Side-chain changes in a minibinder against a bacterial CopZ zinc binding domain-containing protein

The target, a bacterial CopZ zinc binding domain-containing protein or one domain of it, has the sequence: MEERAPSHESCCKIKTTTCPCPVCGNAGRKVTALTLDQHVPQHLRASIGEDAAFCLNPECEVVYCNPQGFVIKRGETLRLITIKDAGDEVLVCYCFEHSRGDLRRDIVKTGTTDIPERIRAQVKAGVCDCERKNPQGACCLGNVTAAINEIKGEIS

The starting binder, which is the first template, has the sequence: DEKEIKKQYKKIIKKYKKLLKKQKTKKGKKKVKKKFLAELQEFYDENFDNEDDYDFFKNNVFYYLYVYGDDFDQDFIIEIYNHFKNQ

Here is the predicted structure of the unmutated complex.
């Protein structure tokens, strides 16, 4: 893949821990090399660099961006992205590999799911690697909660 | 700063976990949950004013809700989510 030319300078504002997405203008959450190494394919890894952000807008196809204006879009990452990609195979928790489908099967069968409680137990046991494994570089429990709410709304 | 905001959310959640444990009735639990949501909203309003701040809230407060608020049932955690997702 060829390096994309920078097209936007506003992403470079230094005062915040976020970098606005150069495509949609919405917030970007800074991520570390640990996250990028897990989700960015080798041929794009040098181009995105070490100062990248995750685009938080679920309606935007950008996953990662950097201050130079380089973007990585959905479909270009090594794994499907919870808030960007559709489908039951998409993970909502990457540490413990729970999918949207796992949540749906539980909720269809019983009206609820114990997946958040199982995640909590593993976090209390000190088995959590969210900075590395979650494409957003953050705890998955917010996304899990959002997915449960969404699935319950679909079934009702 | 982020560390101080995290500490204050942790304190609020632990406070209402204790208050909820003291309640013996459904009505008492409902009153405590209402006060908890109001205090979360007040703290959110004092400290957050954009979408970047909601990402911080979502990724950190729900962590604390599950880790320190294990007496909060899932329906209440979903209620909190729905309350804030439109902020």
């Amino acid at each position: 893949m060829e390096e994309r030319a920078p097209s936007h300078e506003s992403c470079c504002k230094i005062k915040t821990t976020t970098c606005p997405c150069p495509v949609c203008g919405n917030a970007g959450r800074k991520v570390t090399a640990l996250t990028l190494d897990q989700h960015v394919p080798q041929h794009l890894r040098a181009s995105i660099g070490e100062d990248a952000a995750f685009c938080l807008n679920p309606e935007c196809e950008v996953v990662y961006c950097n201050p130079q204006g380089f973007v990585i879009k959905r479909g270009e990452t090594l794994r499907l992205i919870t808030i960007k990609d559709a489908g039951d195979e998409v993970l909502v928790c990457y540490c413990f590999e729970h999918s949207r489908g796992d949540l749906r099967r539980d909720i269809v069968k019983t009206g609820t799911t114990d997946i958040p409680e199982r995640i909590r137990a593993q976090v209390k046991a000190g088995v959590c690697d969210c900075e590395r494994k979650n494409p957003q570089g953050a705890c998955c429990l917010g996304n899990v909660t959002a997915a449960i709410n969404e699935i319950k709304g679909e079934i009702s | 700063d982020e560390k101080e905001i995290k500490k204050q959310y942790k304190k609020i959640i632990k406070k209402y976990k204790k208050l909820l444990k003291k309640q013996k009735t459904k009505k008492g639990k409902k009153k405590v949950k209402k006060k908890f949501l109001a205090e979360l909203q007040e703290f959110y309003d004092e400290n957050f004013d954009n979408e970047d701040d909601y990402d911080f809230f979502k990724n950190n407060v729900f962590y604390y809700l599950y880790v320190y608020g294990d007496d909060f049932d899932q329906d209440f955690i979903i209620e909190i989510y729905n309350h804030f997702k439109n902020q």

All structures and binding outcomes here are computed predictions, not measurements.

Step 1. In the prediction, p.Tyr63Trp appears to compromise binding. Tyr63, in binder helix 3, rests against target Val123 and Cys139, whereas tryptophan keeps only Cys139. The binder shifts, and its Tyr66 loses a hydrogen bond to target Thr145. The larger ring probably fits this site poorly, and the template is unchanged.

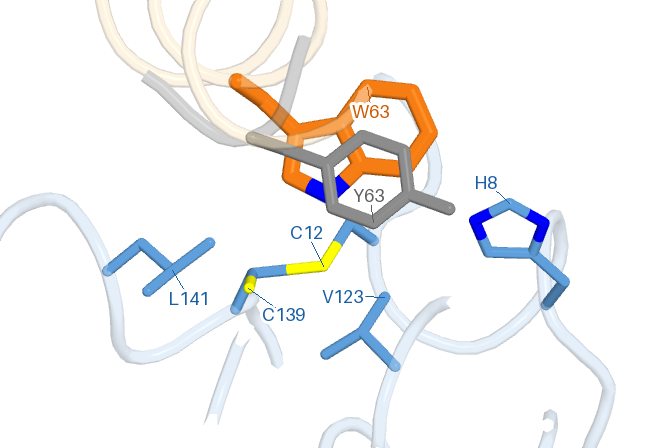
The p.Tyr63Trp site, with the old side chain in gray, the new one in orange and target residues, including Val123 and Cys139, in blue. Each close-up shows one of several predicted models, with close polar atoms joined by dashes; the text goes by what most predictions agree on, which may be fewer bonds.

Step 2. Given p.Phe62Ile, predicted binding to the target rises. Phe62, in helix 3, lies against Gly142 and Thr145 of a target helix. Isoleucine keeps Gly142 alone, the binder moves, and its Tyr66 again loses the bond to Thr145. These losses do not explain the gain, although a compact side chain may sit more easily on the flat surface a glycine offers. Ile62 enters the template.

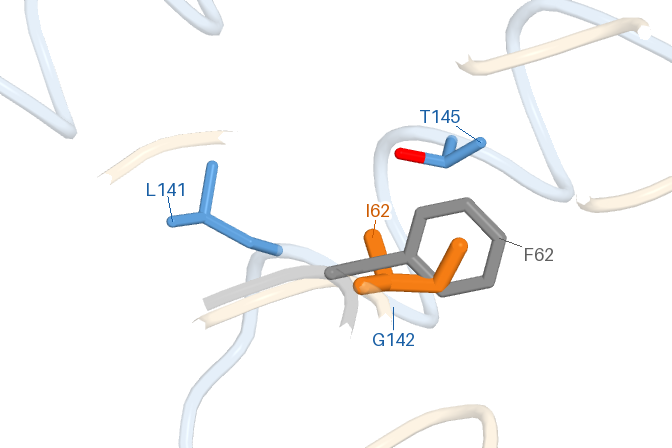
The p.Phe62Ile site beside target Leu141, Gly142 and Thr145.

Step 3. For p.Lys58Tyr, the predicted affinity is down. The flexible lysine in helix 3 touches target Gly142 and hydrogen-bonds to Asn143, while tyrosine makes no lasting contact. A rigid ring presumably cannot follow the same path, and the mutation is discarded.

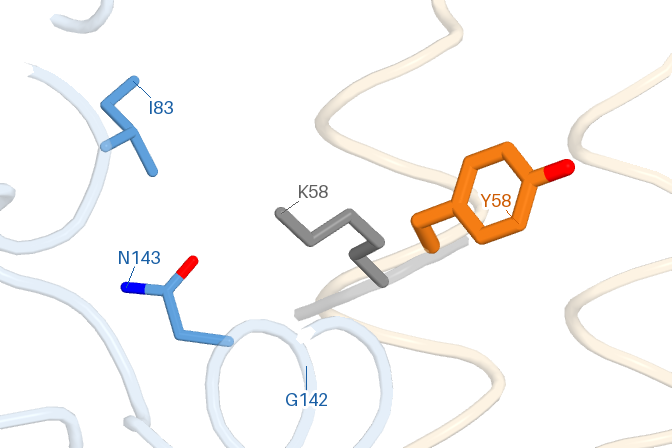
The p.Lys58Tyr site with target Gly142 and Asn143.

Step 4. According to the structural model, p.Phe56Glu increases binding to the target. The phenylalanine in helix 3 has no stable partner, but glutamate lies along Arg29 of a target strand and forms a salt bridge with it, replacing the one from binder Asp55. The binder also repositions, bringing its Ile5 and Lys6 onto target Ile14 and letting its Asn60 hydrogen-bond to the backbone of target Lys13. The gain may owe as much to this new seating as to the charge pair. Glu56 is carried forward.

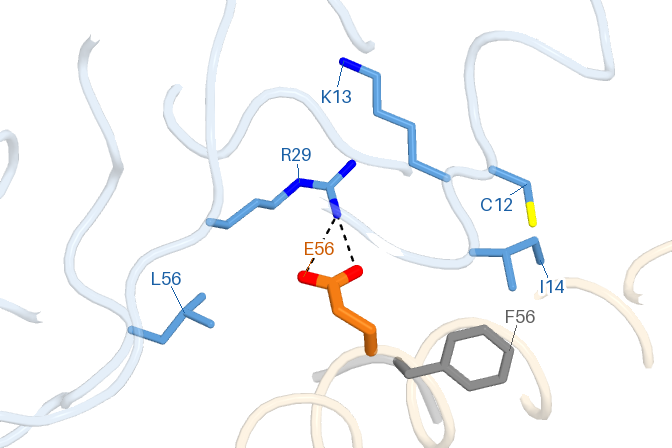
The p.Phe56Glu site with target Lys13, Ile14, Arg29 and Leu56.

Step 5. In the model, p.Asp52Tyr appears to weaken binding. Asp52, in a binder loop, touches target Ala27, but tyrosine finds no regular partner. Binder Lys6, Asn60 and Tyr63 also lose contacts with the target loop from Cys12 to Ile14. In this setting the ring seems to offer nothing in exchange, and it is not adopted.

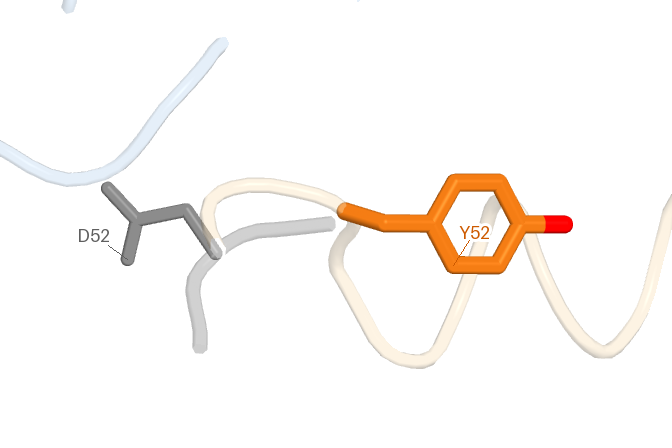
The p.Asp52Tyr site, with the old binder laid onto the new pose and no target residue near enough to draw.

Step 6. With p.Asp52Leu/p.Tyr66Lys/p.Asp70Trp, predicted binding drops sharply, and the binder cannot be placed with confidence. In the template, Asp52 touches target Ala27, Tyr66 of helix 3 covers target Pro116 and Leu141, and the loop residue Asp70 forms salt bridges with target Arg120 and Lys124. Removing an acid and adding a lysine beside this basic helix is plausibly unfavorable, but the step cannot apportion the blame. The template stands.

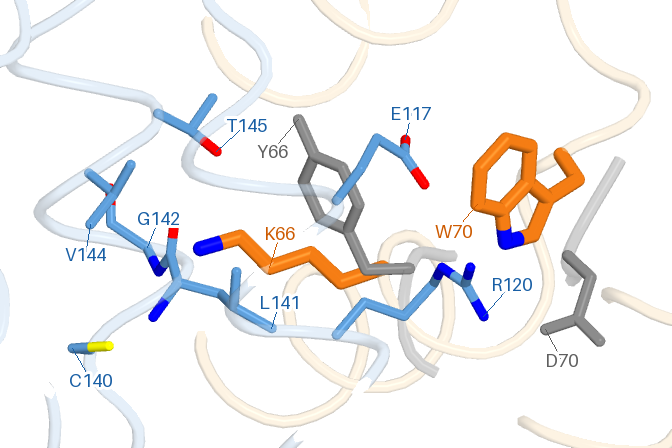
The p.Tyr66Lys/p.Asp70Trp sites near target Arg120, Leu141 and Thr145, with the variant laid onto the template's pose.

Step 7. For p.Asn60Met, the modelled affinity is lower. Asn60, in helix 3, touches target Cys12 and hydrogen-bonds to the backbone of Lys13. Methionine keeps Cys12 and reaches Ile14, but lacks the amide needed for that bond. The added nonpolar contact apparently fails to compensate, so Asn60 stays.

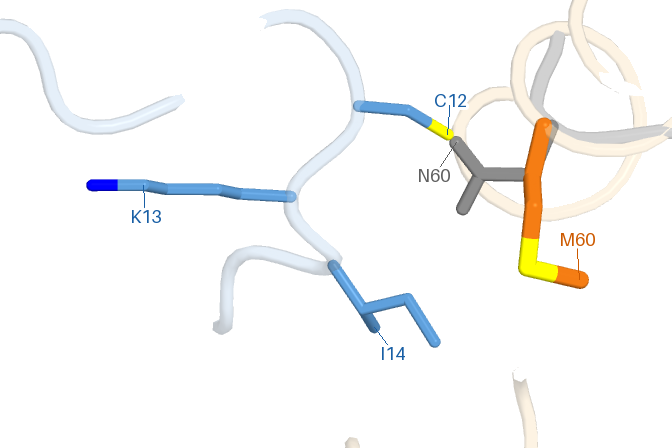
The p.Asn60Met site with target Cys12, Lys13 and Ile14.

Step 8. According to the model, p.Asn82Asp greatly decreases binding. Both residues hydrogen-bond from helix 4 to target Asn149, so the local contact does not account for the result. Farther away, binder Lys6, Asp52 and Asn60 lose their contacts with target Ile14, Ala27 and Lys13, respectively. The new charge may disturb how the whole binder sits, and the neutral amide is retained.

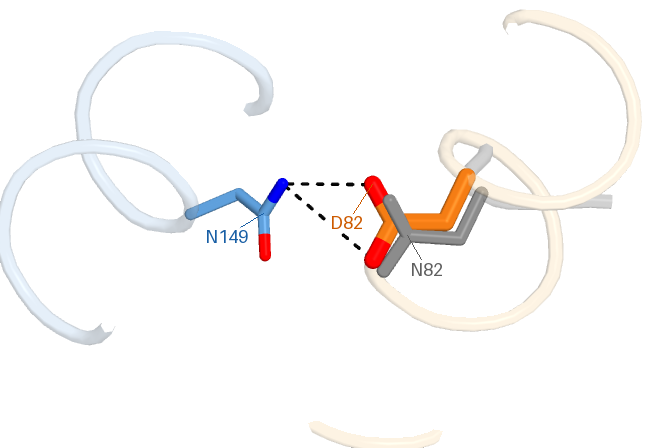
The p.Asn82Asp site beside target Asn149.

Step 9. As computed, p.Asn47Gly/p.Phe48Leu/p.Asp75Ser appears to compromise binding severely. Position 47, in helix 2, has no stable contact before or after. Leucine at loop position 48 gives up the phenylalanine's contact with target Ile14, and serine in helix 4 cannot keep the salt bridge from Asp75 to target Lys152. The binder shifts, and helix 1 residues Glu2, Ile5 and Lys6 leave target Ile14. Both ends of the interface suffer, no single cause can be assigned, and the variant is set aside.

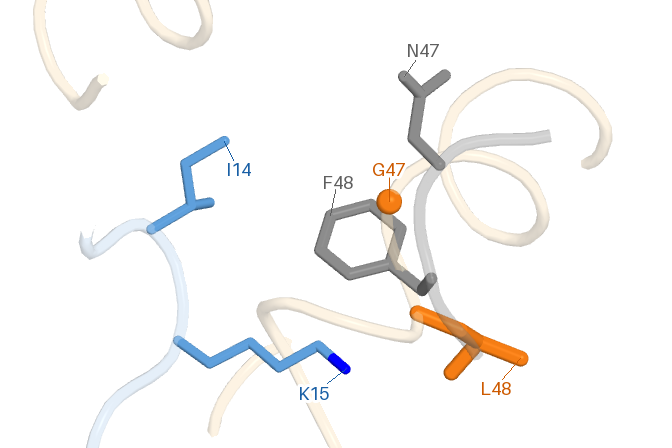
The p.Asn47Gly/p.Phe48Leu sites near target Ile14 and Lys15.

Step 10. Given p.Asn60Leu/p.Tyr66Val/p.Tyr81Leu, predicted binding falls steeply, and no reliable arrangement of the complex emerges. The mutations remove the amide that bonds to target Lys13, the ring over target Pro116 and Leu141, and a helix 4 ring that spans target Thr145, Ala146 and Asn149. Smaller aliphatic groups probably cannot cover the same surface, though their separate effects are unknown. None is kept.

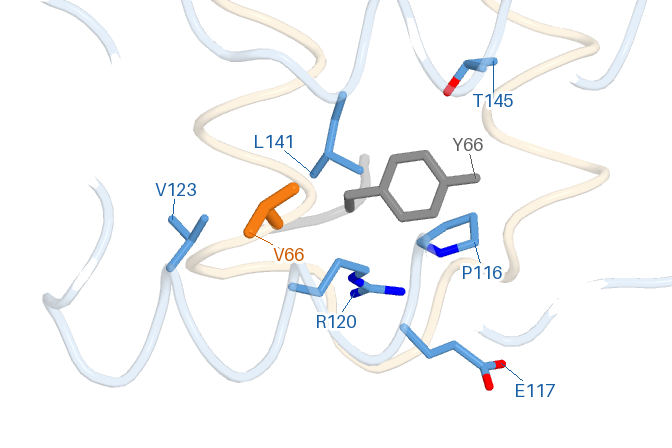
The p.Tyr66Val site with target Pro116, Arg120, Leu141 and Thr145.

Step 11. For p.Lys6Leu/p.Tyr9Gln/p.Tyr63Thr, the predicted affinity is reduced. In helix 1, leucine preserves the contact of Lys6 with target Ile14 but not its hydrogen bonds to the backbone of target Glu9 and Cys12. Glutamine loses the contact that Tyr9 makes with Ile14. Thr63 still touches target Cys12 and Cys139, but lacks the bond that Tyr63 now makes to the backbone of target His8. The combined loss of backbone bonds is a plausible cause, and the template remains.

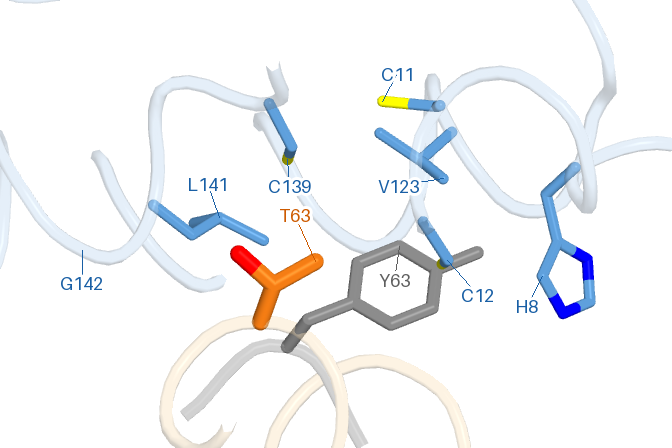
The p.Tyr63Thr site with target His8, Cys12 and Cys139.

Step 12. According to the model, p.Tyr9Phe/p.Asp52Asn/p.Glu56Val leaves binding about the same. Phe9 only grazes target Ile14, and Asn52 keeps the contact with target Ala27. Val56 exchanges the salt bridge to target Arg29 for contacts with Ile14 and Thr16. The bridge therefore seems replaceable, at least in this combination. With no clear gain, the template keeps Glu56.

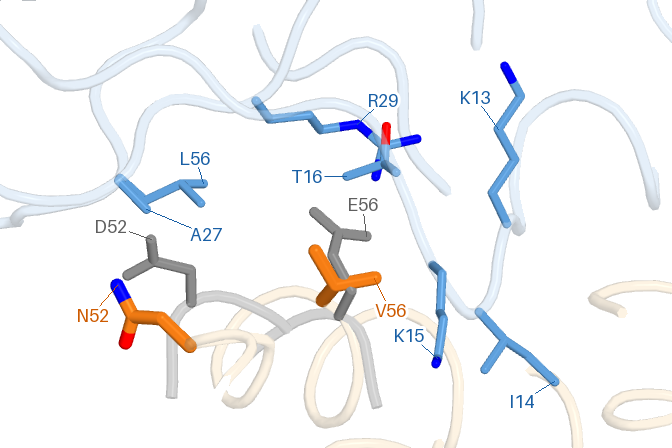
The p.Asp52Asn/p.Glu56Val sites with target Ile14, Thr16, Ala27 and Arg29.

Step 13. In the prediction, p.Lys6Asn appears to impair binding. Asparagine keeps neither the lysine's bonds to the backbone of target Glu9 and Cys12 nor its contact with Ile14. Binder Glu2 and Ile5 also come away from Ile14. Lysine probably suits this spot because it combines a long nonpolar stem with a hydrogen-bonding tip, and it stays.

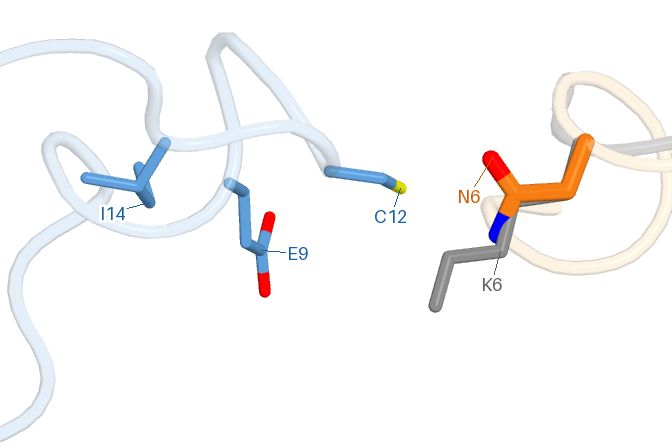
The p.Lys6Asn site with target Glu9, Cys12 and Ile14.

Step 14. With p.Tyr66Lys alone, predicted binding drops sharply, and the model finds no dependable placement. This isolates a mutation from step 6 and shows that it suffices for such a loss. Lysine replaces a broad ring on nonpolar target Pro116 and Leu141 with a positive charge near target Arg120. Since valine also features in a large loss in step 10, the ring itself probably matters. Tyr66 is retained.

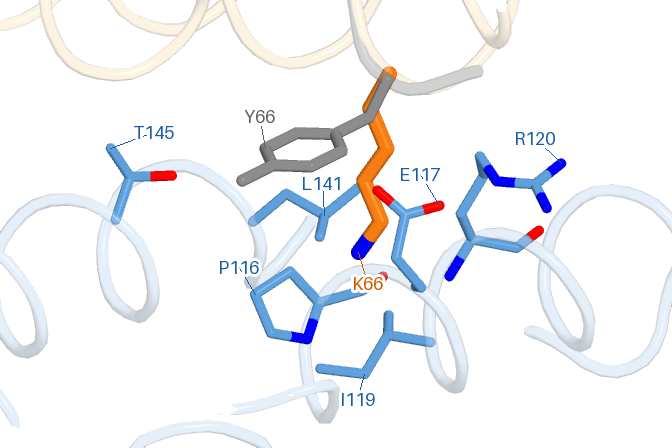
The p.Tyr66Lys site near target Pro116, Arg120 and Leu141, with the variant laid onto the template's pose.

Step 15. For p.Lys6Phe/p.Phe48Gln/p.Tyr63Ile, the computed affinity is down. Phe6 touches target Ile14 and Thr16 but cannot make the lysine's backbone bonds, and Gln48 loses Ile14. Ile63 keeps target Cys12 and Cys139 without the bond to His8, and the binder shifts. As in step 11, nonpolar contact seems a poor substitute for these bonds, although the mutations are not separated. The template is unchanged.

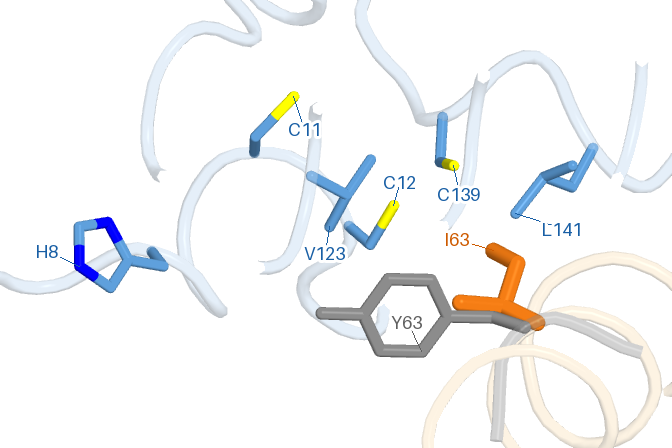
The p.Tyr63Ile site with target His8, Cys12 and Cys139.

Step 16. According to the structural model, p.Tyr63Asp greatly decreases binding. Aspartate keeps target Cys139 and hydrogen-bonds to the backbone of Leu141 and Gly142, but loses His8 and Cys12. Binder Ile62 also leaves target Leu141. The new bonds probably do not repay the cost of placing a short, charged group in a site that a ring had spanned. Tyr63 stays.

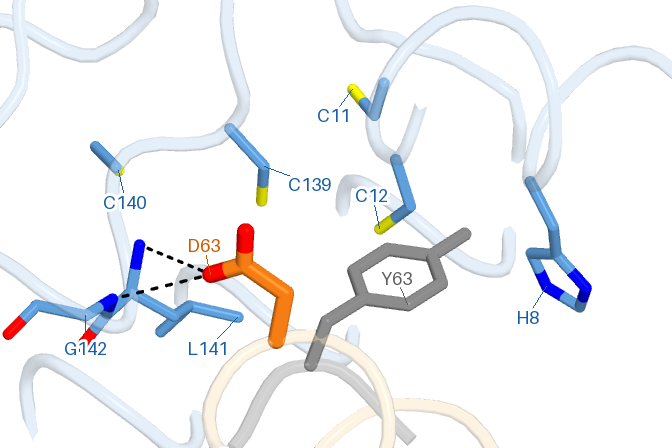
The p.Tyr63Asp site with target His8, Cys12, Cys139, Leu141 and Gly142.

Step 17. In the model, p.Phe43Ile/p.Asp52Tyr/p.Asp55Tyr appears to boost binding. Position 43, in helix 2, has no stable target contact either way. Tyr52 trades target Ala27 for Ile14 and Thr16, and Tyr55 in helix 3 reaches target Leu56, where Asp55 had been left without a partner. Binder Glu56 gains a bond to the backbone of target Lys15 and binder Tyr64 settles on Ile14, although binder Asn60 loses its bond to Lys13. The rings plausibly give better cover to these target loops. Because p.Asp52Tyr alone is unfavorable in step 5, its effect seems to depend on its companions, and the credit belongs to the set. All three enter the template.

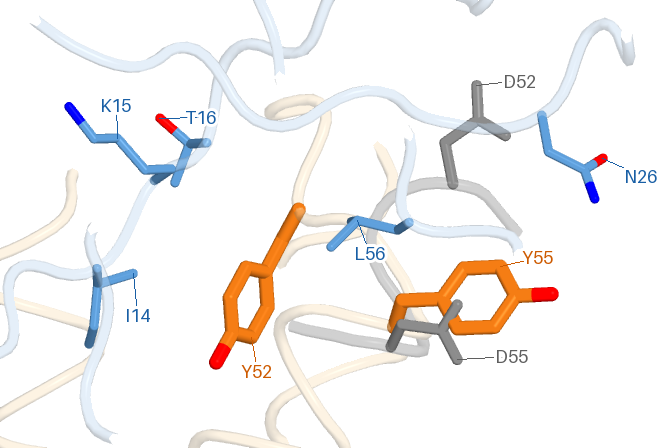
The p.Asp52Tyr/p.Asp55Tyr sites with target Ile14, Thr16 and Leu56, with the old binder laid onto the new pose.

Step 18. Given p.Phe48Ala, predicted binding drops. In this template, neither residue at loop position 48 has a lasting target contact, yet with alanine, binder Glu2, Ile5 and Tyr52 all lose target Ile14. The ring may hold these residues in position from within the binder. Phe48 is retained.

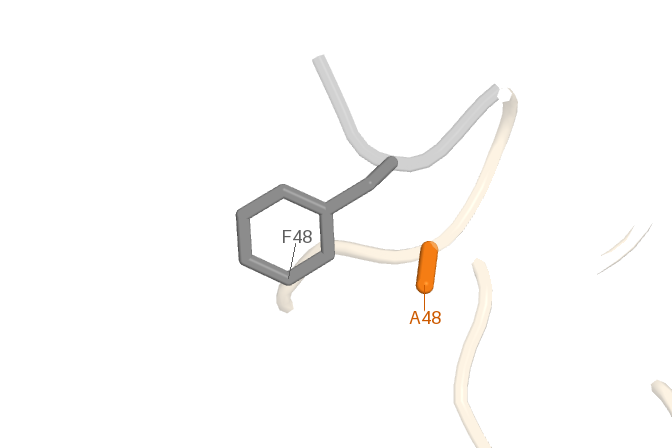
The p.Phe48Ala site, with the old binder laid onto the new pose and no target residue within drawing range.

The best design overall is the template from step 17, which carries p.Phe43Ile/p.Asp52Tyr/p.Asp55Tyr/p.Phe56Glu/p.Phe62Ile. It is predicted to bind far better than the starting binder, and its interface is modelled with confidence.

Its sequence is: DEKEIKKQYKKIIKKYKKLLKKQKTKKGKKKVKKKFLAELQEIYDENFDNEYDYYEFKNNVIYYLYVYGDDFDQDFIIEIYNHFKNQ

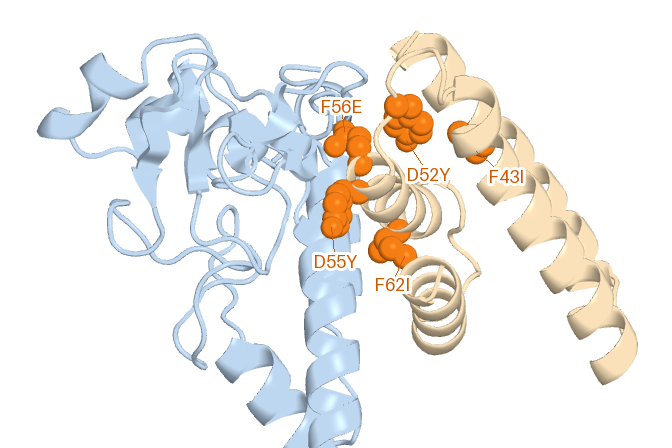
The final complex, with the target in pale blue, the binder in pale orange and the side chains that differ from the start as orange spheres.

Against the target's helices, the predictions favor tyrosine at binder position 66 over target Pro116, Arg120 and Leu141, and tyrosine at 63 between target Cys12, Val123 and Cys139. They prefer isoleucine to phenylalanine at 62, facing target Gly142, and neutral asparagine at 82, facing target Asn149. Binder Tyr81 lies along the helix bearing Asn149, while binder Asp70 and Asp75 pair with target Lys124 and Lys152, though these three are changed only in combinations.

On the target's loops, the predictions favor enclosing Ile14 with binder Glu2, Ile5, Tyr52 and Tyr64, apparently supported by Phe48. Binder Tyr52 is favored together with Ile43 and with Tyr55, which covers target Leu56. Binder position 56 suits a glutamate facing target Arg29, with valine tolerated in one combination. The polar binder residues Lys6, Lys58 and Asn60 fare better than the replacements tried.

The predictions most strongly disfavor lysine at binder position 66 and aspartate at 63 or 82. They also argue against making position 63 larger or smaller, and against stripping the ring from position 48, even when it does not touch the target.